The binder covered a broad surface of an ASCH domain-containing protein from a Chitinophagaceae bacterium, spanning helices, strand edges and a long loop. It was a 65-residue minibinder with three helices. The structures and binding effects described here, however plausible, were computed and not measured.

Target sequence: MDGINIFMPGQRWQYDTRDGEEQSTLTVLTIDELEDDAIIHIRVDGLIIPGTRSLEHLPFSADALMASVTEFDKHLDQIPAFTEGYTAWKQAFDSGKGGYWKQPVKTVIAFIAARLQTQQSQSGV

Starting binder sequence: LRRRPGETEEEFRERERLMRELERFQRERRFRFKLSPEDALRQFMEDMPGLTEEDILRQFLPPRR

Each mutant was built on, and compared with, the best binder up to that point, called the working design.

The first mutant combined Q26S and L61I. In helix 1, Q26 had hydrogen-bonded to the backbone of target M66 and V69, while L61 in helix 3 had rested on target L116. The predicted consequence was roughly preserved binding, and neither replacement was kept. The shorter serine lost the hydrogen bonds, while isoleucine touched target I112 as well as L116, so a loss and a gain may have cancelled.

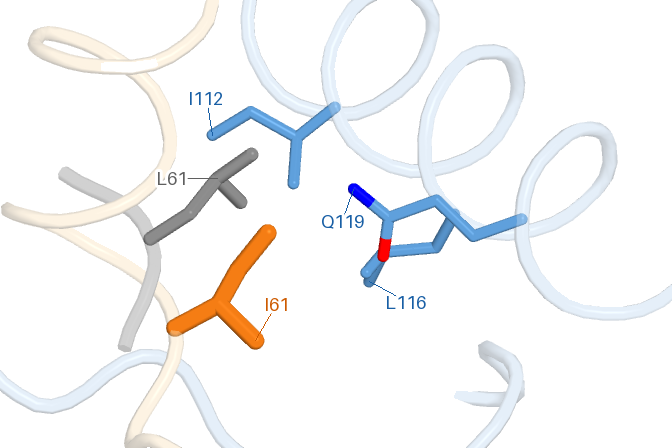
L61I with target I112, L116 and Q119, showing the old side chain in gray, the new one in orange and target residues in blue. Here and below, any dashes link polar atoms that lie close in one sampled model; the text follows the consensus of the predictions, so the two can differ.

A40Y and F44A came together in helix 2, where A40 had touched target Q103 and F44 had lain against target G99, Y100 and W101. The pair was expected to leave affinity about intact and was not adopted. Y40 still met Q103, but A44 made no lasting contact. Either the phenylalanine had contributed little, or the tyrosine and new contacts elsewhere compensated.

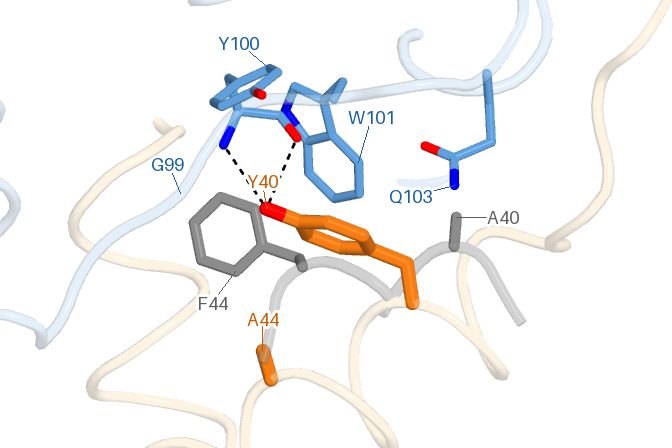
A40Y and F44A with target G99, Y100, W101 and Q103.

R64L altered the binder's tail, where arginine had only grazed target Q119. This mutant's computed binding was on par with that of the working design, which stayed unchanged. Leucine made no steady contact, suggesting that little was at stake there.

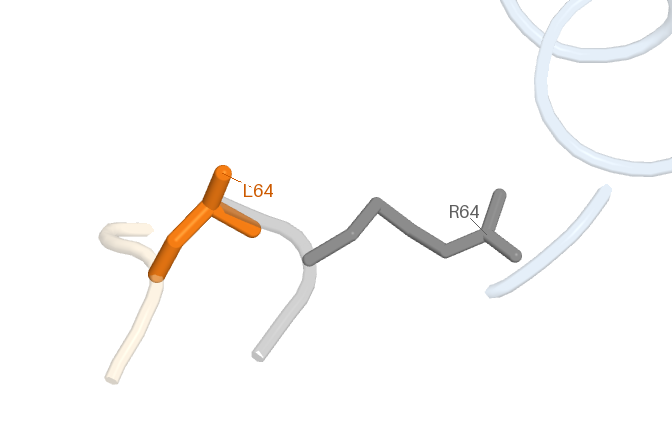
R64L, with no target residue near enough to be drawn.

F44L put leucine in place of the ring lying on target G99, Y100 and W101. The model indicated a stronger interface, and this mutant became the working design. L44 nestled among target W101, Q103, T107, V108 and F111, while binder D47 gained a backbone hydrogen bond to target Y100 and packing against W101. The branched side chain probably fitted this largely hydrophobic pocket better than a flat ring, letting the neighboring backbone settle against the target's loop.

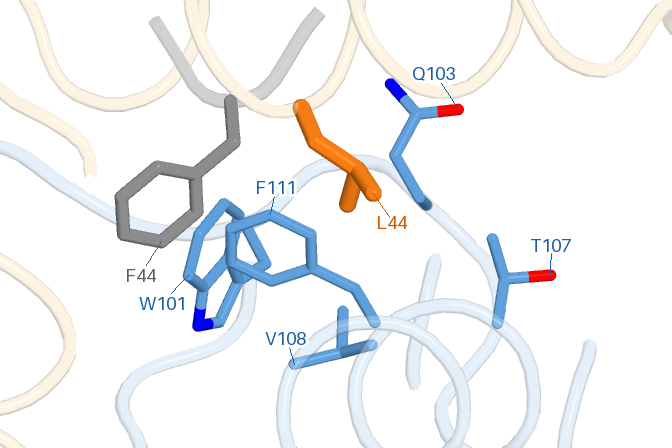
F44L with target W101, Q103, T107, V108 and F111.

L41F was paired with M48N. L41 in helix 2 had touched target F111, and M48, in the following loop, had stretched along target G98 through W101. The predicted consequence was weakened binding, so both were dropped. F41 retained its partner, but N48 merely brushed Y100, and binder D47 lost its backbone bond to that residue. Short, polar asparagine was probably a poor substitute for methionine's long nonpolar chain, although L41F may have contributed.

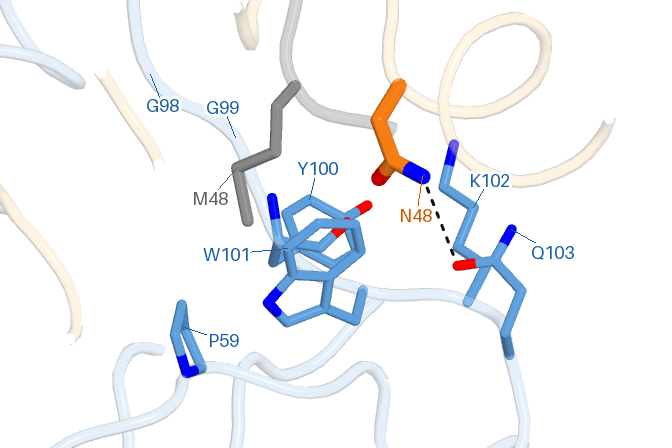
M48N with target P59 and G98 through Q103.

R4L changed the binder's opening loop, where arginine had formed a salt bridge with target E71 and hydrogen bonds to the backbone of target F72 and D73. It was expected to lower affinity and was set aside. Leucine, with neither charge nor side-chain hydrogen-bond donors, found no stable contact, which likely explained the loss.

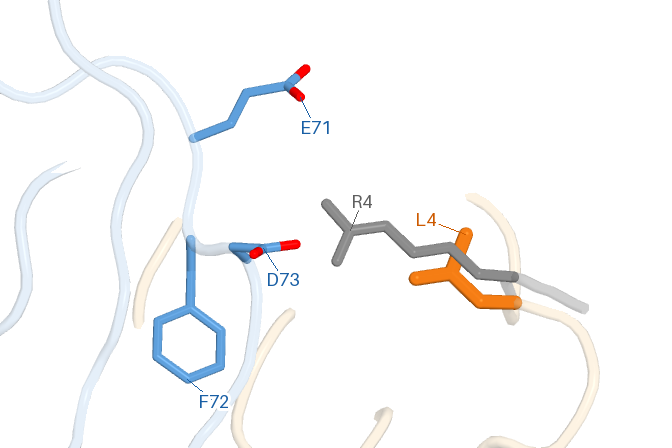
R4L with target E71, F72 and D73.

The next mutant carried L44Q and P62S. L44 had filled the pocket beside target W101, and P62 in the tail had touched target T52 and E56. Its modelled binding was weaker than the working design's, and it was discarded. Q44 hydrogen-bonded to the backbone of target Y100 and K102 but left T107, V108 and F111, while S62 had no regular partner. Binder D47 also lost its backbone bonds to the loop. The new polar contacts apparently did not repay these losses, though the two replacements shared the result.

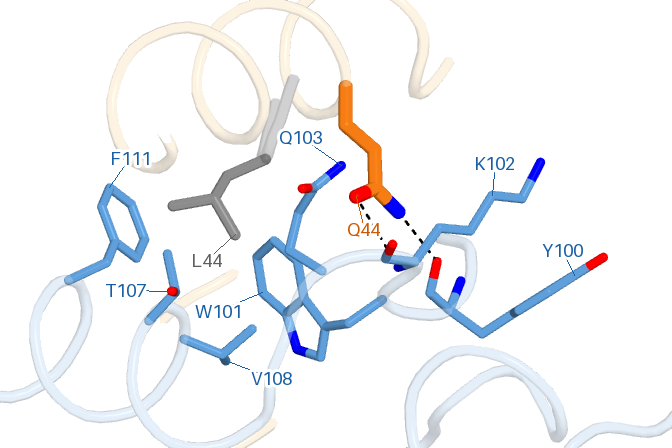
L44Q with target Y100 through Q103, T107, V108 and F111.

L44A alone shortened the leucine that had reached from target W101 to F111. The model indicated a much weaker interface, so leucine stayed. Alanine touched only W101, and binder D47 again lost its backbone bonds, suggesting that filling the pocket also supported that neighbor. The earlier alanine mutant had included A40Y and had been compared with phenylalanine, which apparently never used the pocket this way.

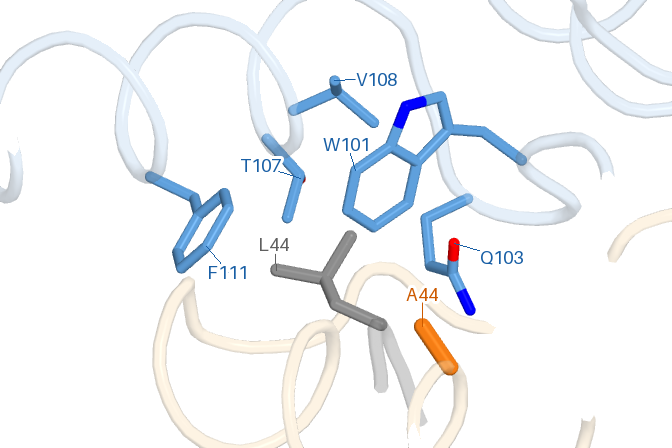
L44A with target W101, Q103, T107, V108 and F111.

L22V and R30M both lay in helix 1. L22 had contacted target M66, V69 and T70, whereas R30 had lacked a steady partner. The predicted consequence was strengthened binding, and both entered the working design. V22 exchanged T70 for target W13, M30 rested on target A67, and binder R29 gained a salt bridge with target D2. The helix may have seated better on this nonpolar patch, but neither replacement could be credited alone.

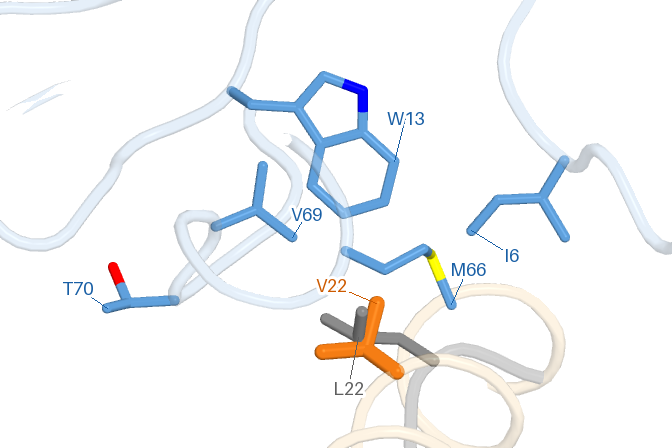
L22V with target I6, W13, M66, V69 and T70.

M48Y placed an aromatic ring where methionine had followed target G98 through W101. It was expected to lower affinity sharply and was rejected. No reliable bound arrangement emerged, so the cause remained uncertain, though a rigid ring might have followed the loop less easily than a flexible chain.

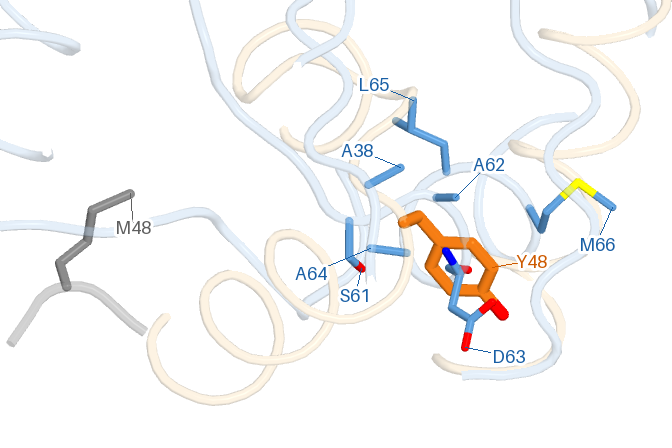
M48Y overlaid on the earlier design's pose, with target A38 and S61 through M66.

L44W and M48Y together enlarged the residues that had occupied the pocket and lined the loop around target W101. This mutant's computed binding fell far below the working design's, and it was not kept. W44 lay on target G99 through W101, as phenylalanine had, while Y48 shifted to target G96 and K97 and hydrogen-bonded to the G98 backbone. Tryptophan seemed too bulky for the pocket, but M48Y had already fared badly without it.

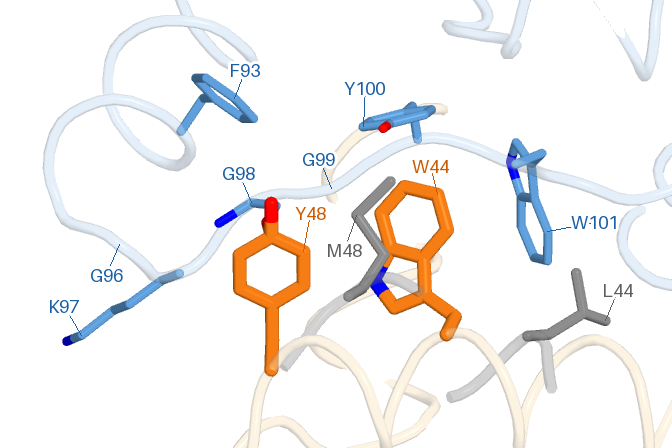
L44W and M48Y with target F93 and G96 through W101.

L35E introduced a charge between helices 1 and 2, where leucine had only skimmed target Q103. The model indicated a greatly weakened interface, and the replacement was dropped. Glutamate scarcely reached target T107, binder L44 lost part of its pocket, and the binder's R29 salt bridge to target D2 disappeared. The contacts at position 35 could not explain so large an effect; perhaps leucine had helped position the helices.

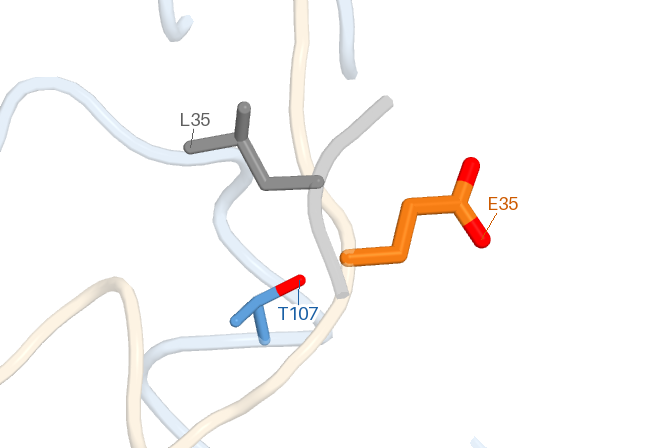
L35E with target T107.

Q43Y changed a helix 2 residue that had leaned on target Q103. The predicted consequence was essentially preserved binding, and glutamine was retained. Tyrosine met the same partner, so its ring apparently added little.

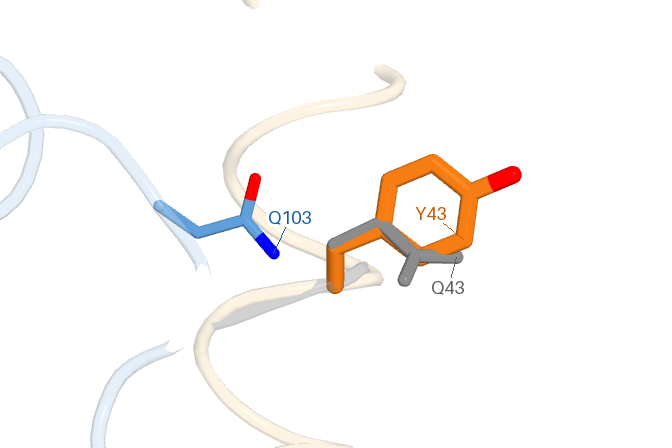
Q43Y with target Q103.

P62G replaced the tail proline, by then only faintly touching target T52. It was expected to raise affinity and joined the working design. Glycine made no persistent contact, so contacts did not explain the gain. Greater backbone freedom after helix 3 was one possibility.

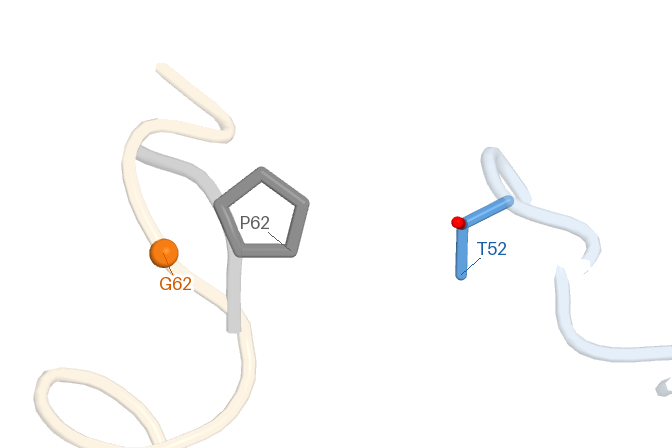
P62G with target T52.

F33S removed a ring at the end of helix 1 that had rested on target D63, A64, A67 and P104. This mutant's predicted binding was weaker than the working design's, so phenylalanine stayed. Serine held none of those contacts, and binder R29 and M30 lost their links to target D2 and A67. The large nonpolar ring had probably anchored this end of the helix.

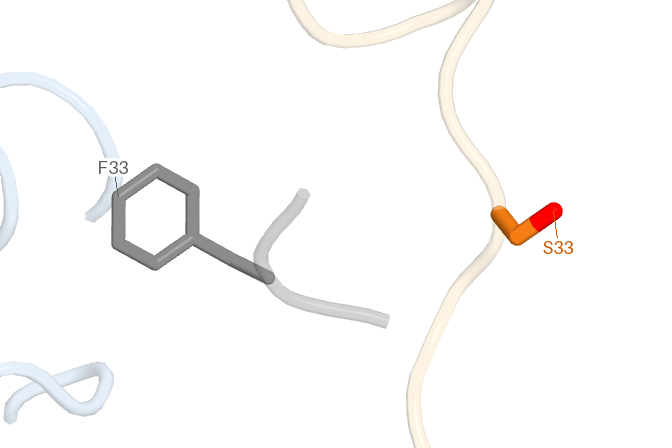
F33S, with no target residue near enough to be drawn.

V22L and M30G changed the helix 1 residues that had touched target W13, M66 and V69, and target A67, respectively. The model indicated a far weaker interface, and neither was adopted. L22 traded W13 for target T70, G30 touched nothing consistently, and the salt bridge from binder R29 to target D2 vanished. Glycine may also have destabilized the helix, but the two effects could not be separated.

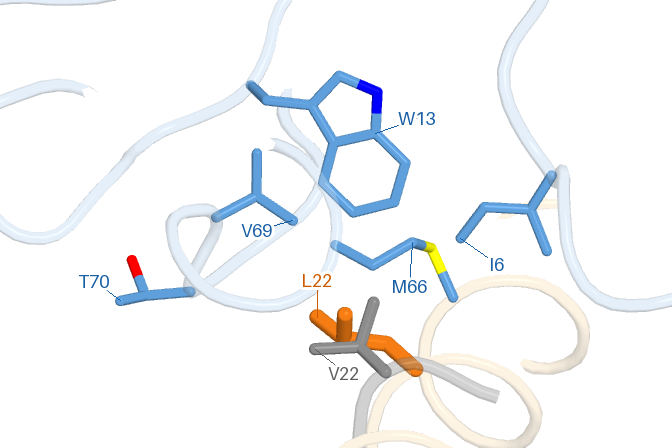
V22L with target I6, W13, M66, V69 and T70.

E28G was combined with D47E. E28 in helix 1 had no steady partner, whereas D47 in helix 2 had bonded to the backbone of target Y100 and K102, packed against W101 and formed a salt bridge with K102. The predicted consequence was severely weakened binding, and both were discarded. E47 only grazed K102, while G28 remained without a partner and several helix 1 contacts faded. Glutamate's extra carbon may have spoiled a precise fit, glycine may have loosened the helix, or both.

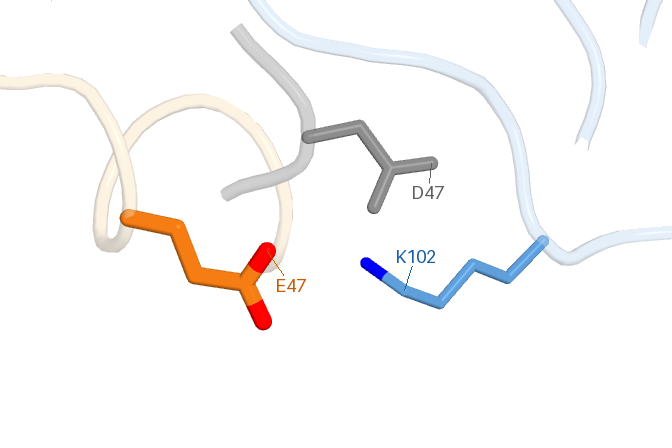
D47E with target K102.

The best design overall carried L22V, R30M, F44L and P62G. It was predicted to bind far better than the starting binder, with a confidently modelled interface.

Final binder sequence: LRRRPGETEEEFRERERLMREVERFQRERMFRFKLSPEDALRQLMEDMPGLTEEDILRQFLGPRR

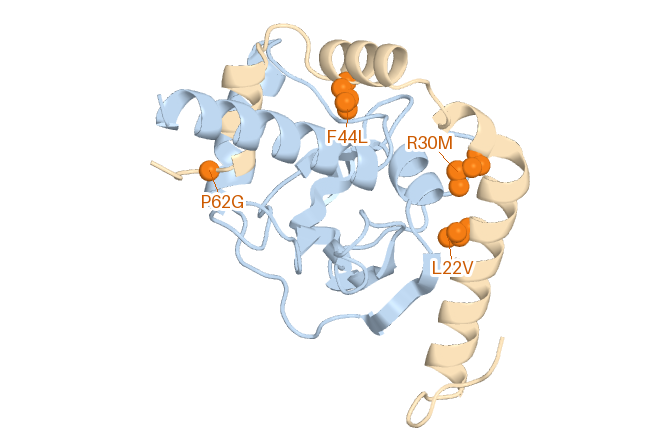
The final complex, with the target in pale blue, the binder in pale orange and side chains that differ from the start as orange spheres.

The predictions favored a medium-sized, branched hydrophobic residue at binder position 44, filling the pocket between target W101 and F111. Beside it, they favored flexible methionine at 48 and, less certainly, aspartate at 47 along the target's G98 to K102 loop. Binder position 4 was best served by arginine facing target E71 and nearby backbone, and position 33 by a large nonpolar ring near target A64 and P104. Valine at 22 and methionine at 30 were favored as a pair, and glycine suited the tail at 62. Helix 3 supplied further hydrophobic contacts through binder I56, L57, F60 and L61, though these went largely untested.

The predictions argued against replacing leucine 44 with alanine, placing tyrosine at 48 or glutamate at 35, and stripping away the side-chain contacts of 4 or 33. More tentatively, since they appeared only in double mutants, glutamine or tryptophan at 44, asparagine at 48, glutamate at 47 and glycine within helix 1 were also choices to avoid.